A methionine at the very start of the chain lay beside a patch of mostly hydrophobic strand residues on the target, a cyanophage baseplate Pam3 plug gp18 domain-containing protein from Alcaligenaceae. The binder was a nanobody, numbered sequentially along its chain. All structures and binding changes here came from a computational model, and none was observed experimentally.

Target sequence: MIEITLKAGSANAHQRFTQRLGDNLLEFRVNYLAYQEVPLWVLDIYRDGAPVALGLGLNSGAVMTEGYNLPDDIGRLIFVGAEATLDNLGKDNHLVWLPA

Starting nanobody: QVQLQESGGGLVQPGGSLRLSCAASGLTSRAPILGWFRQAPGKEREFVAMIFLQTGVTDYADSVKGRFTISRDNGKNTVYLQMDSLKPEDTAVYYCAAWKPMGYDYGNEDTVDSWGQGTQVTVSS

Backbone model:
């Protein structure tokens, strides 16, 4: 199990990084969508430049392997803790990966 | 201060079933992780199962997959370990565990913040 480090605040409202999860090297793109009816953090995942999953809402209690059709070899992603705000992302909440 | 109280241990024949319970109090995390370790005589304590209380997401040691099921009681800080198809090698003291915040290497006992006192499970013909 791994916690994927996320950075809060307006300076990090558009962040991207690579993360190894098992045998997969993935690119994570995390964006704060301030102009939505309900502002939220959204996760996009790429592997080798191709989309794996797009538009994953970082909502408290989300189980991203349900309803998002992640490839089975990537494992499981969950978002736990407090509801995400611009300033609390990765501080009061956690993006967590578990192997399949 | 987190406190964990186990119950449900006992003696059972091979192929039998037991259900362990762990009641937790003093949990302050918004995302608590609870679960079970076990220690057989002469062995190190080993991970058995865990559950994220917030999501119900679980994981298991390979040795118990398909035989053991961890679950939670909605609205309570109680977890259960249903142990089916028990084998003599499942004989151990079973400890309820509460993990440290951010301690997500849950196979490593050093990531556990609080332990129960343990309950004996004996599988013997």
């Amino acid at each position: 199990m791994i916690e994927i480090t996320l950075k809060a605040g307006s300076a990090n409202a558009h962040q991207r990084f690579t993360q190894r999860l098992g045998d997969n090297l993935l690119e994570f793109r995390v964006n704060y969508l301030a102009y939505q009816e309900v502002p939220l953090w959204v996760l996009d995942i790429y592997r080798d430049g191709a989309p794996v999953a797009l538009g994953l809402g970082l909502n408290s209690g989300a189980v991203m392997t349900e309803g998002y059709n992640l490839p089975d070899d990537i494992g499981r992603l969950i978002f736990v803790g407090a509801e995400a705000t611009l300033d609390n992302l990765g501080k009061d909440n956690h993006l967590v990966w578990l192997p399949a | 201060q987190v406190q964990l109280q186990e119950s449900g241990g006992g003696l059972v024949q091979p192929g039998g079933s037991l259900r362990l319970s762990c009641a937790a109090s003093g949990l302050t995390s918004r995302a608590p992780i609870l679960g079970w370790f076990r220690q057989a005589p002469g062995k190190e304590r080993e991970f058995v199962a865990m559950i994220f209380l917030q999501t119900g997401v679980t994981d298991y040691a390979d040795s118990v997959k398909g035989r053991f099921t961890i679950s939670r009681d909605n609205g309570k800080n109680t977890v259960y370990l249903q142990m089916d198809s028990l084998k003599p090698e499942d004989t151990a003291v079973y400890y309820c565990a509460a993990w440290k915040p951010m301690g997500y290497d849950y196979g490593n006992e050093d990531t556990v913040d609080s332990w129960g006192q343990g309950t004996q499970v004996t599988v013997s013909s």

At the outset, Phe52 in the binder's CDR2 rested on target Met1, Ile78, Val80 and Leu98, while binder Gln54 hydrogen-bonded to target Ser60 and Gly81. CDR1 lay against target Val80 and Gly81, and CDR3 covered target Met1, Glu3, His94 and Val96. Each variant was compared with the parent sequence, the best design up to that point.

With asparagine in place of Arg30, lysine in place of Asp59 and threonine in place of Tyr104, predicted affinity fell sharply. No reliable complex emerged. Asp59 had formed a salt bridge with target Arg76, which lysine might repel, but the effects of the substitutions could not be separated.

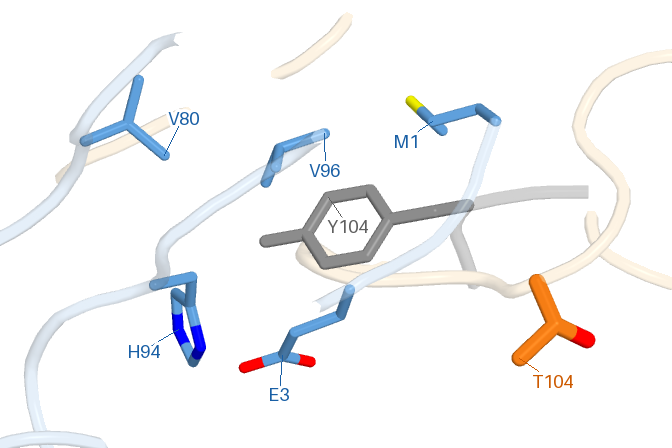
Threonine in place of Tyr104, overlaid on the earlier pose near target Met1, Glu3 and His94, with the old side chain gray, the new orange and target residues blue. Here and below, any dashes link polar atoms that lie close in one sampled model; a bond that most other predictions lack is treated as absent in the text.

For proline in place of Ala31 and isoleucine in place of Phe52, the computed call was weaker binding. Pro31 lost alanine's contact with target Val80, and Ile52 only grazed target Met1, Ile78 and Val80. The shorter, branched side chain probably could not span the patch as the ring had.

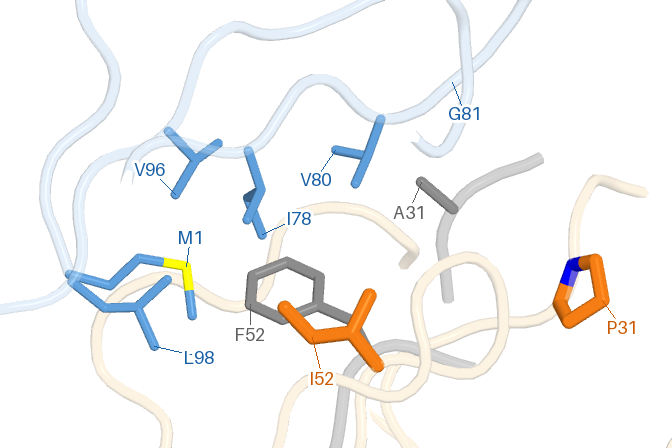
Isoleucine at 52 and proline at 31, with target Met1, Ile78 and Val80.

In silico, a variant with phenylalanine in place of both Arg30 and Tyr106, and aspartate in place of Gly103, bound far more weakly than the parent sequence. It had no dependable pose. Arg30 had touched target Gly81 and Tyr106 target Met1; an aspartate near target Glu3 may also have been unfavorable.

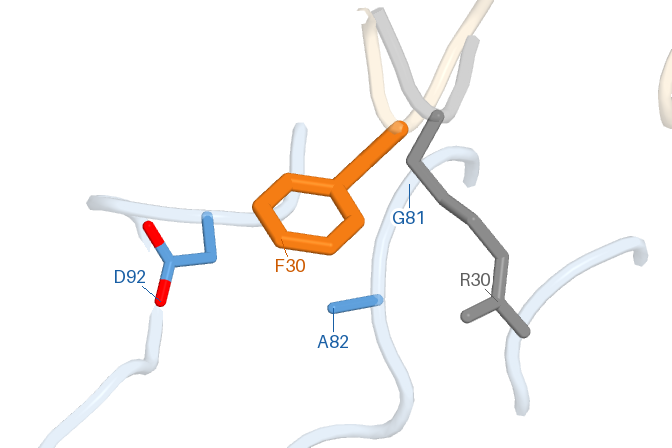
Phenylalanine in place of Arg30, with target Gly81, Ala82 and Asp92.

Serine in place of Thr55, with phenylalanine in place of both Tyr104 and Tyr106, greatly reduced modelled affinity. The nanobody could not be placed with confidence. Only hydroxyls and a methyl were removed, the latter from a residue lying on target Gly61 and Val63, and the old contacts did not explain so large a loss.

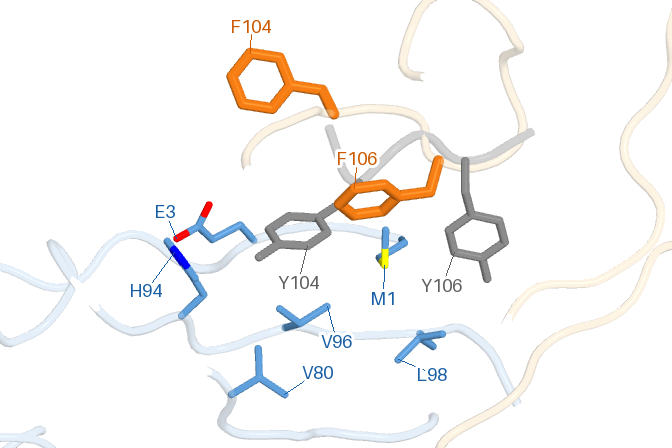
Phenylalanines at 104 and 106, overlaid on the earlier pose near target Met1, Glu3 and Val96.

Expected binding was flat with leucine in place of Tyr104 and tryptophan in place of Tyr106. Leu104 kept target Met1, Glu3 and Val96, trading His94 for Ile2, and Trp106 reached from target Met1 to Leu98. Binder Phe52 slipped off target Met1 and Val80, perhaps cancelling any gain.

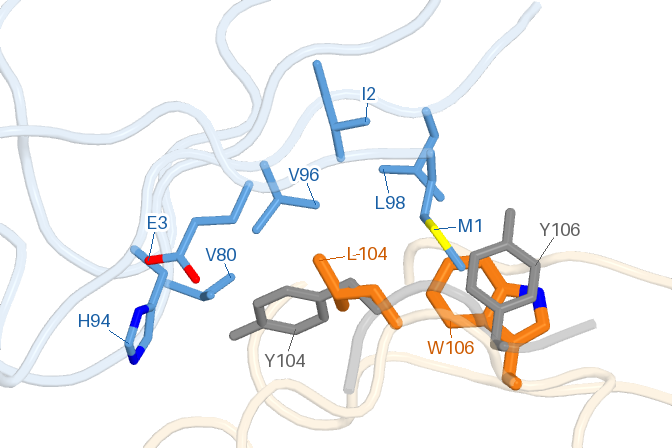
Leucine at 104 and tryptophan at 106, with target Met1, Ile2, Val96 and Leu98.

The variant with proline in place of Arg30 and isoleucine in place of Tyr104 was predicted to be on par with the parent sequence. Pro30 still touched target Gly81, but Ile104 merely brushed target Met1, suggesting that tyrosine's broad packing was dispensable.

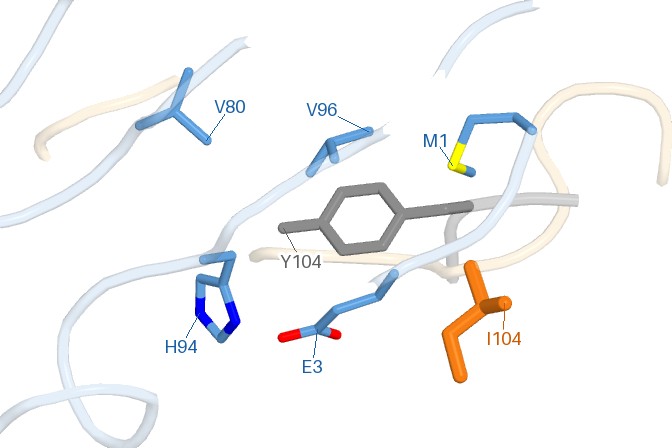
Isoleucine in place of Tyr104, with target Met1, Glu3 and Val96.

As a result of asparagine in place of Phe52, isoleucine in place of Thr55 and leucine in place of Tyr104, computed affinity dropped steeply. No credible pose remained. Leu104 had been tolerated earlier, so suspicion fell on CDR2, where a small polar amide would cover the target's hydrophobic patch poorly.

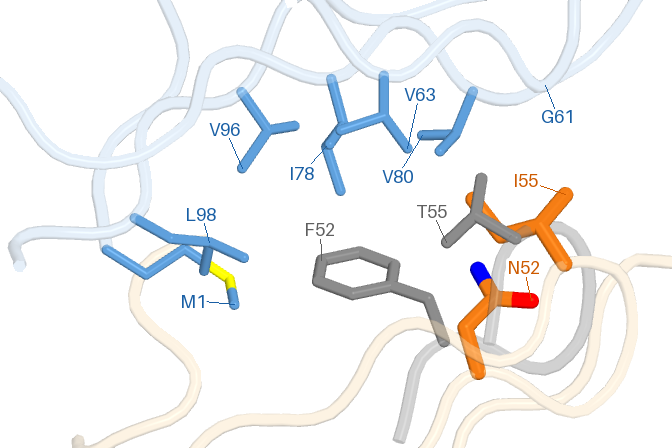
Isoleucine at 55 and asparagine at 52, with target Val63, Ile78 and Val80.

With tyrosine in place of Met102 and lysine in place of Tyr106, modelled binding was down. Tyr102 kept target His94 but lost Glu3, and Lys106 let go of target Met1, an unlikely partner for a charged side chain. Binder Asp59 also lost its salt bridge.

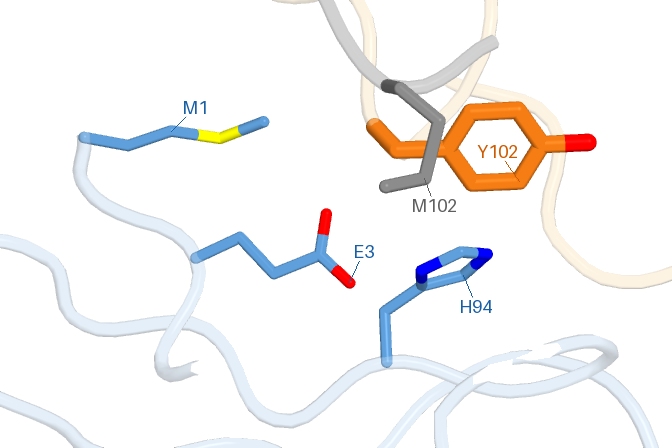
Tyrosine in place of Met102, with target Met1, Glu3 and His94.

Glycine in place of both Met102 and Tyr104 left predicted affinity level with that of the parent sequence. The glycines hardly reached target Glu3 and Met1, though binder Pro101 settled against target His94. The large side chains apparently added little, or the rearranged loop made up for them.

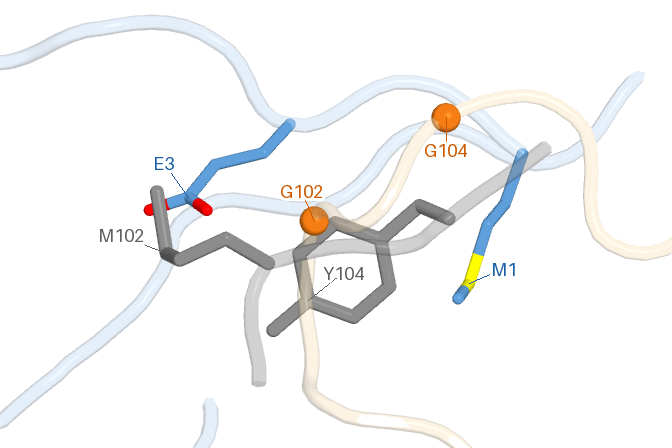
Glycines at 102 and 104, with target Met1 and Glu3 and the old binder overlaid on the new pose.

With tyrosine in place of Pro32, arginine in place of Trp99 and glycine in place of Met102, computed affinity increased. Positions 32 and 99 made no lasting target contact before or after, while the Gly102 backbone hydrogen-bonded to target Glu3. Binder Pro101 gained target His94 and binder Phe52 gained target Val96, although the Asp59 salt bridge was lost. The substitutions may have reshaped CDR3 together, and this variant became the parent sequence.

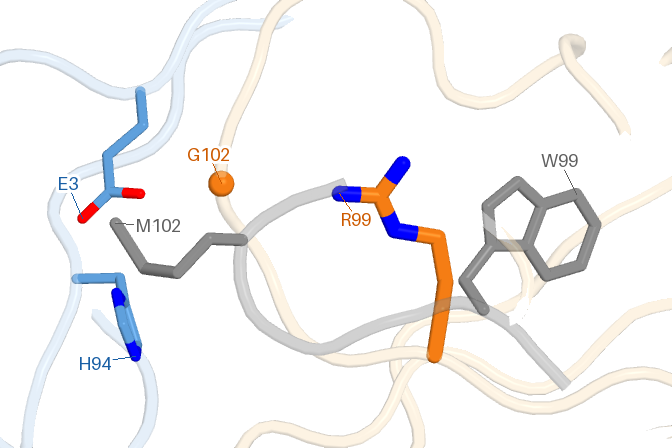
Glycine at 102 and arginine at 99, with target Glu3 and His94.

The forecast for histidine in place of Thr55, tyrosine in place of Val57 and phenylalanine in place of Tyr106 was much weaker binding. The pose became uncertain. Thr55 and Val57 had fitted against target Gly61, Val63, Ile78 and Leu98, where rings may have been too bulky.

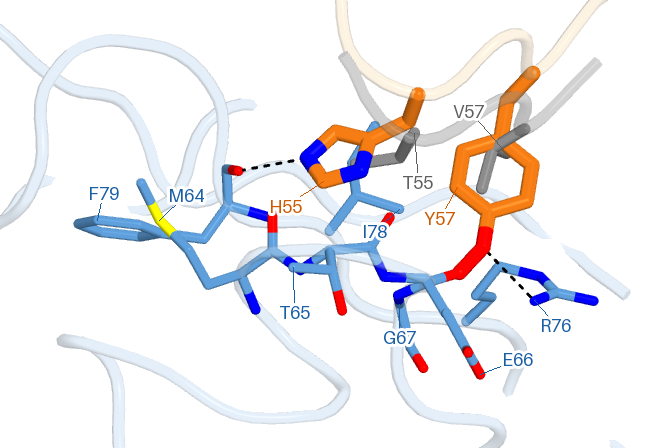
Histidine at 55 and tyrosine at 57, with target Arg76, Ile78 and Phe79.

In silico, glutamate in place of Phe52 and leucine in place of Thr58 left affinity far below that of the parent sequence. No trustworthy complex formed. Thr58 had bonded to target Arg76 through its backbone, which leucine could also do, so a charge on the hydrophobic patch seemed the likelier cause.

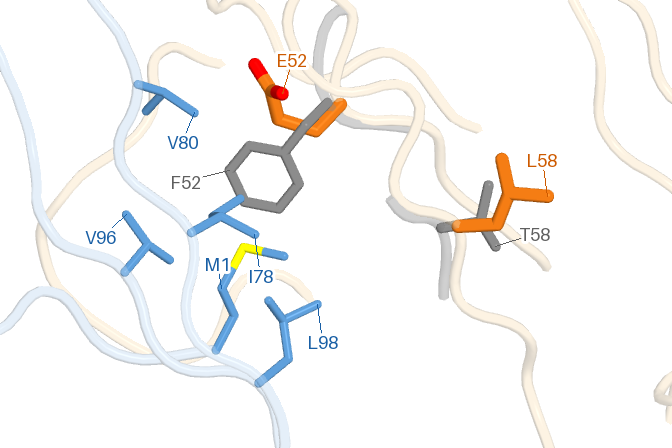
Glutamate at 52 and leucine at 58, with target Ile78, Val80 and Leu98.

Lysine in place of Arg30 and glutamine in place of Ala31 lowered expected affinity. Lys30 left target Gly81, and Gln31 touched it instead of Val80. Binder Asp59 regained its salt bridge, but binder Phe52 lost target Val96 and Leu98, suggesting an unfavorable shift across the patch.

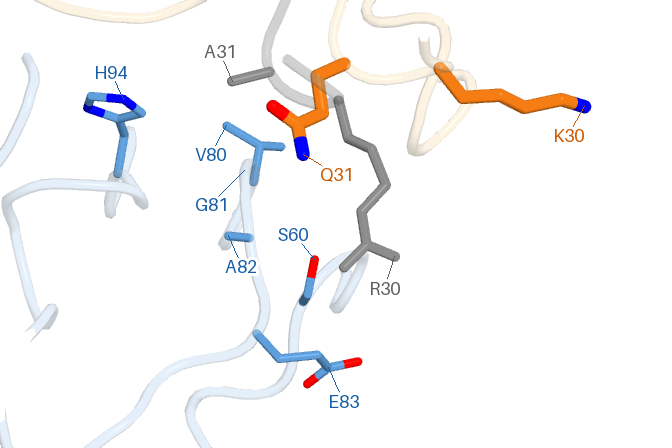
Glutamine at 31 and lysine at 30, with target Val80 and Gly81.

For glycine in place of Tyr106 and tyrosine in place of Gly107, predicted binding was up. Tyr107 took over the packing on target Met1, while Gly106 formed a backbone-to-backbone hydrogen bond with it. Binder Ile33 also reached target Met1, and the binder's Gly103 backbone bonded to target Glu3. Moving the ring along probably let the main chains approach, and both substitutions were carried forward.

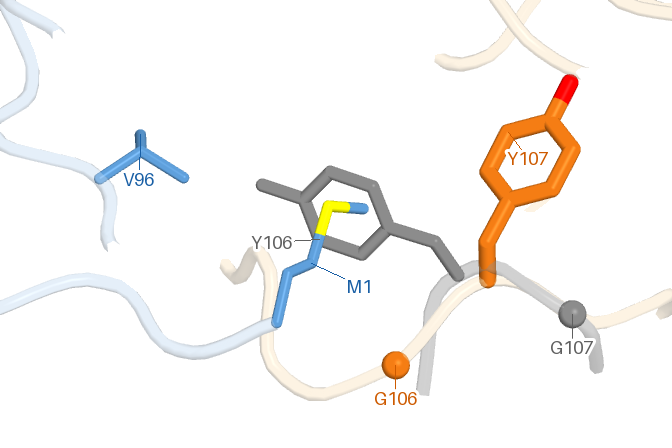
Glycine at 106 and tyrosine at 107, with target Met1 and Val96.

A variant with alanine in place of Val57 and arginine in place of Gly103 improved on the parent sequence in modelled affinity. Ala57 kept target Ile78 but gave up Val63 and Leu98, while binder Thr55 gained target Ile78. Arg103 added to glycine's backbone-only contact a salt bridge with target Glu3 and a hydrogen bond to target Thr5. That charge pairing plausibly outweighed the lost packing, and the variant became the parent sequence.

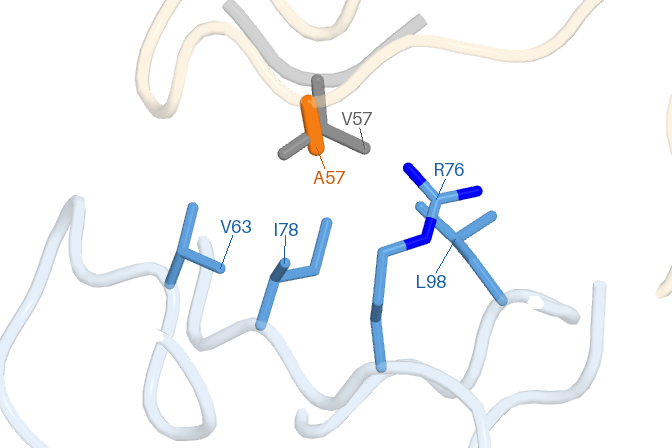
Alanine in place of Val57, with target Val63, Ile78 and Leu98.

With glutamine in place of Thr55, isoleucine in place of Ala57 and glutamate in place of Asp59, computed affinity decreased greatly. Gln55 traded target Ile78 for a bond to the Phe79 backbone, Ile57 recovered target Val63 and Leu98, and Glu59 paired with target Arg76. Yet binder Arg103 lost its hold on target Glu3, as though the bulkier CDR2 had levered CDR3 away.

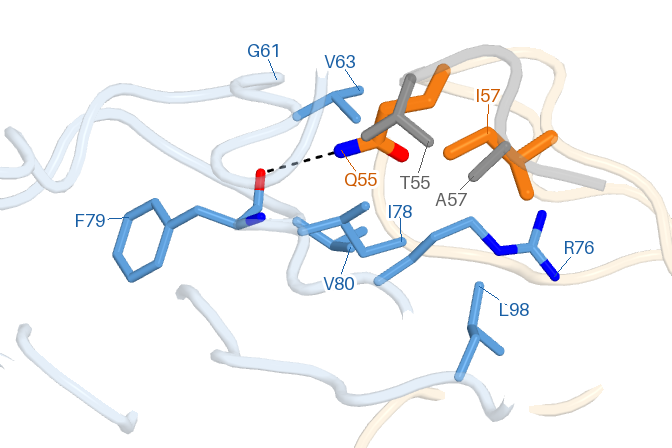
Glutamine at 55 and isoleucine at 57, with target Val63, Ile78 and Phe79.

The call for tyrosine in place of Phe52 and leucine in place of Ala57 was a large drop in predicted binding. No well-defined pose was found. Both original residues had rested on target Ile78, where an added hydroxyl or extra bulk may not have fitted.

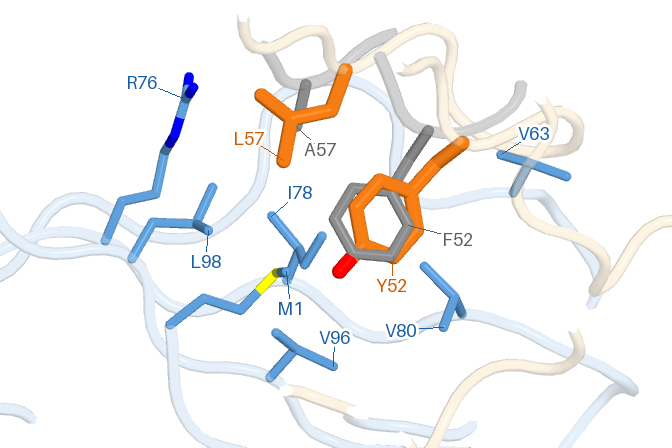
Tyrosine at 52 and leucine at 57, with target Ile78, Val80 and Leu98.

The best design carried Tyr32, Ala57, Arg99, Gly102, Arg103, Gly106 and Tyr107. It had a confidently modelled interface and was predicted to bind far better than the starting nanobody.

Final nanobody: QVQLQESGGGLVQPGGSLRLSCAASGLTSRAYILGWFRQAPGKEREFVAMIFLQTGATDYADSVKGRFTISRDNGKNTVYLQMDSLKPEDTAVYYCAARKPGRYDGYNEDTVDSWGQGTQVTVSS

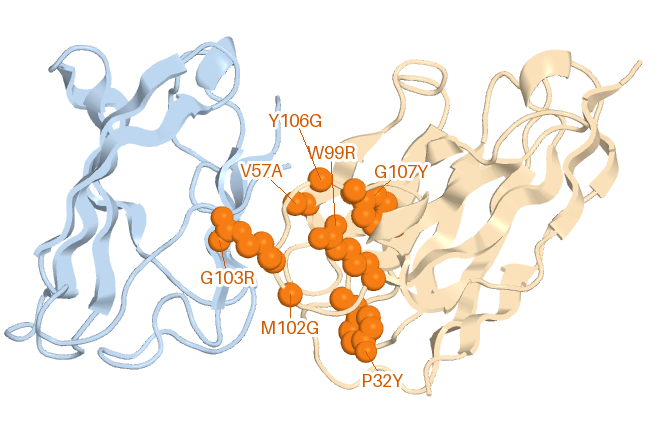
The final complex, with the target pale blue, the binder pale orange and side chains differing from the start as orange spheres.

Overall, the predictions favored phenylalanine at binder position 52 over target Met1, Ile78, Val80 and Leu98, with compact Thr55 and Ala57 nearby. Binder Gln54 and the Thr58 backbone supplied hydrogen bonds at the edges, to target Ser60 and Gly81 and to Arg76 respectively. In CDR3, the model favored glycines at 102 and 106, backbone bonds to target Met1 and Glu3, and a positive side chain at 103 facing target Glu3. Position 104 tolerated smaller residues in some early variants, and the salt bridge to target Arg76 appeared optional. The changes to avoid were replacing Phe52 or Thr55, enlarging residue 57 and putting phenylalanine at 106. Every variant with one of these fared worse in the predictions, though none was tested alone.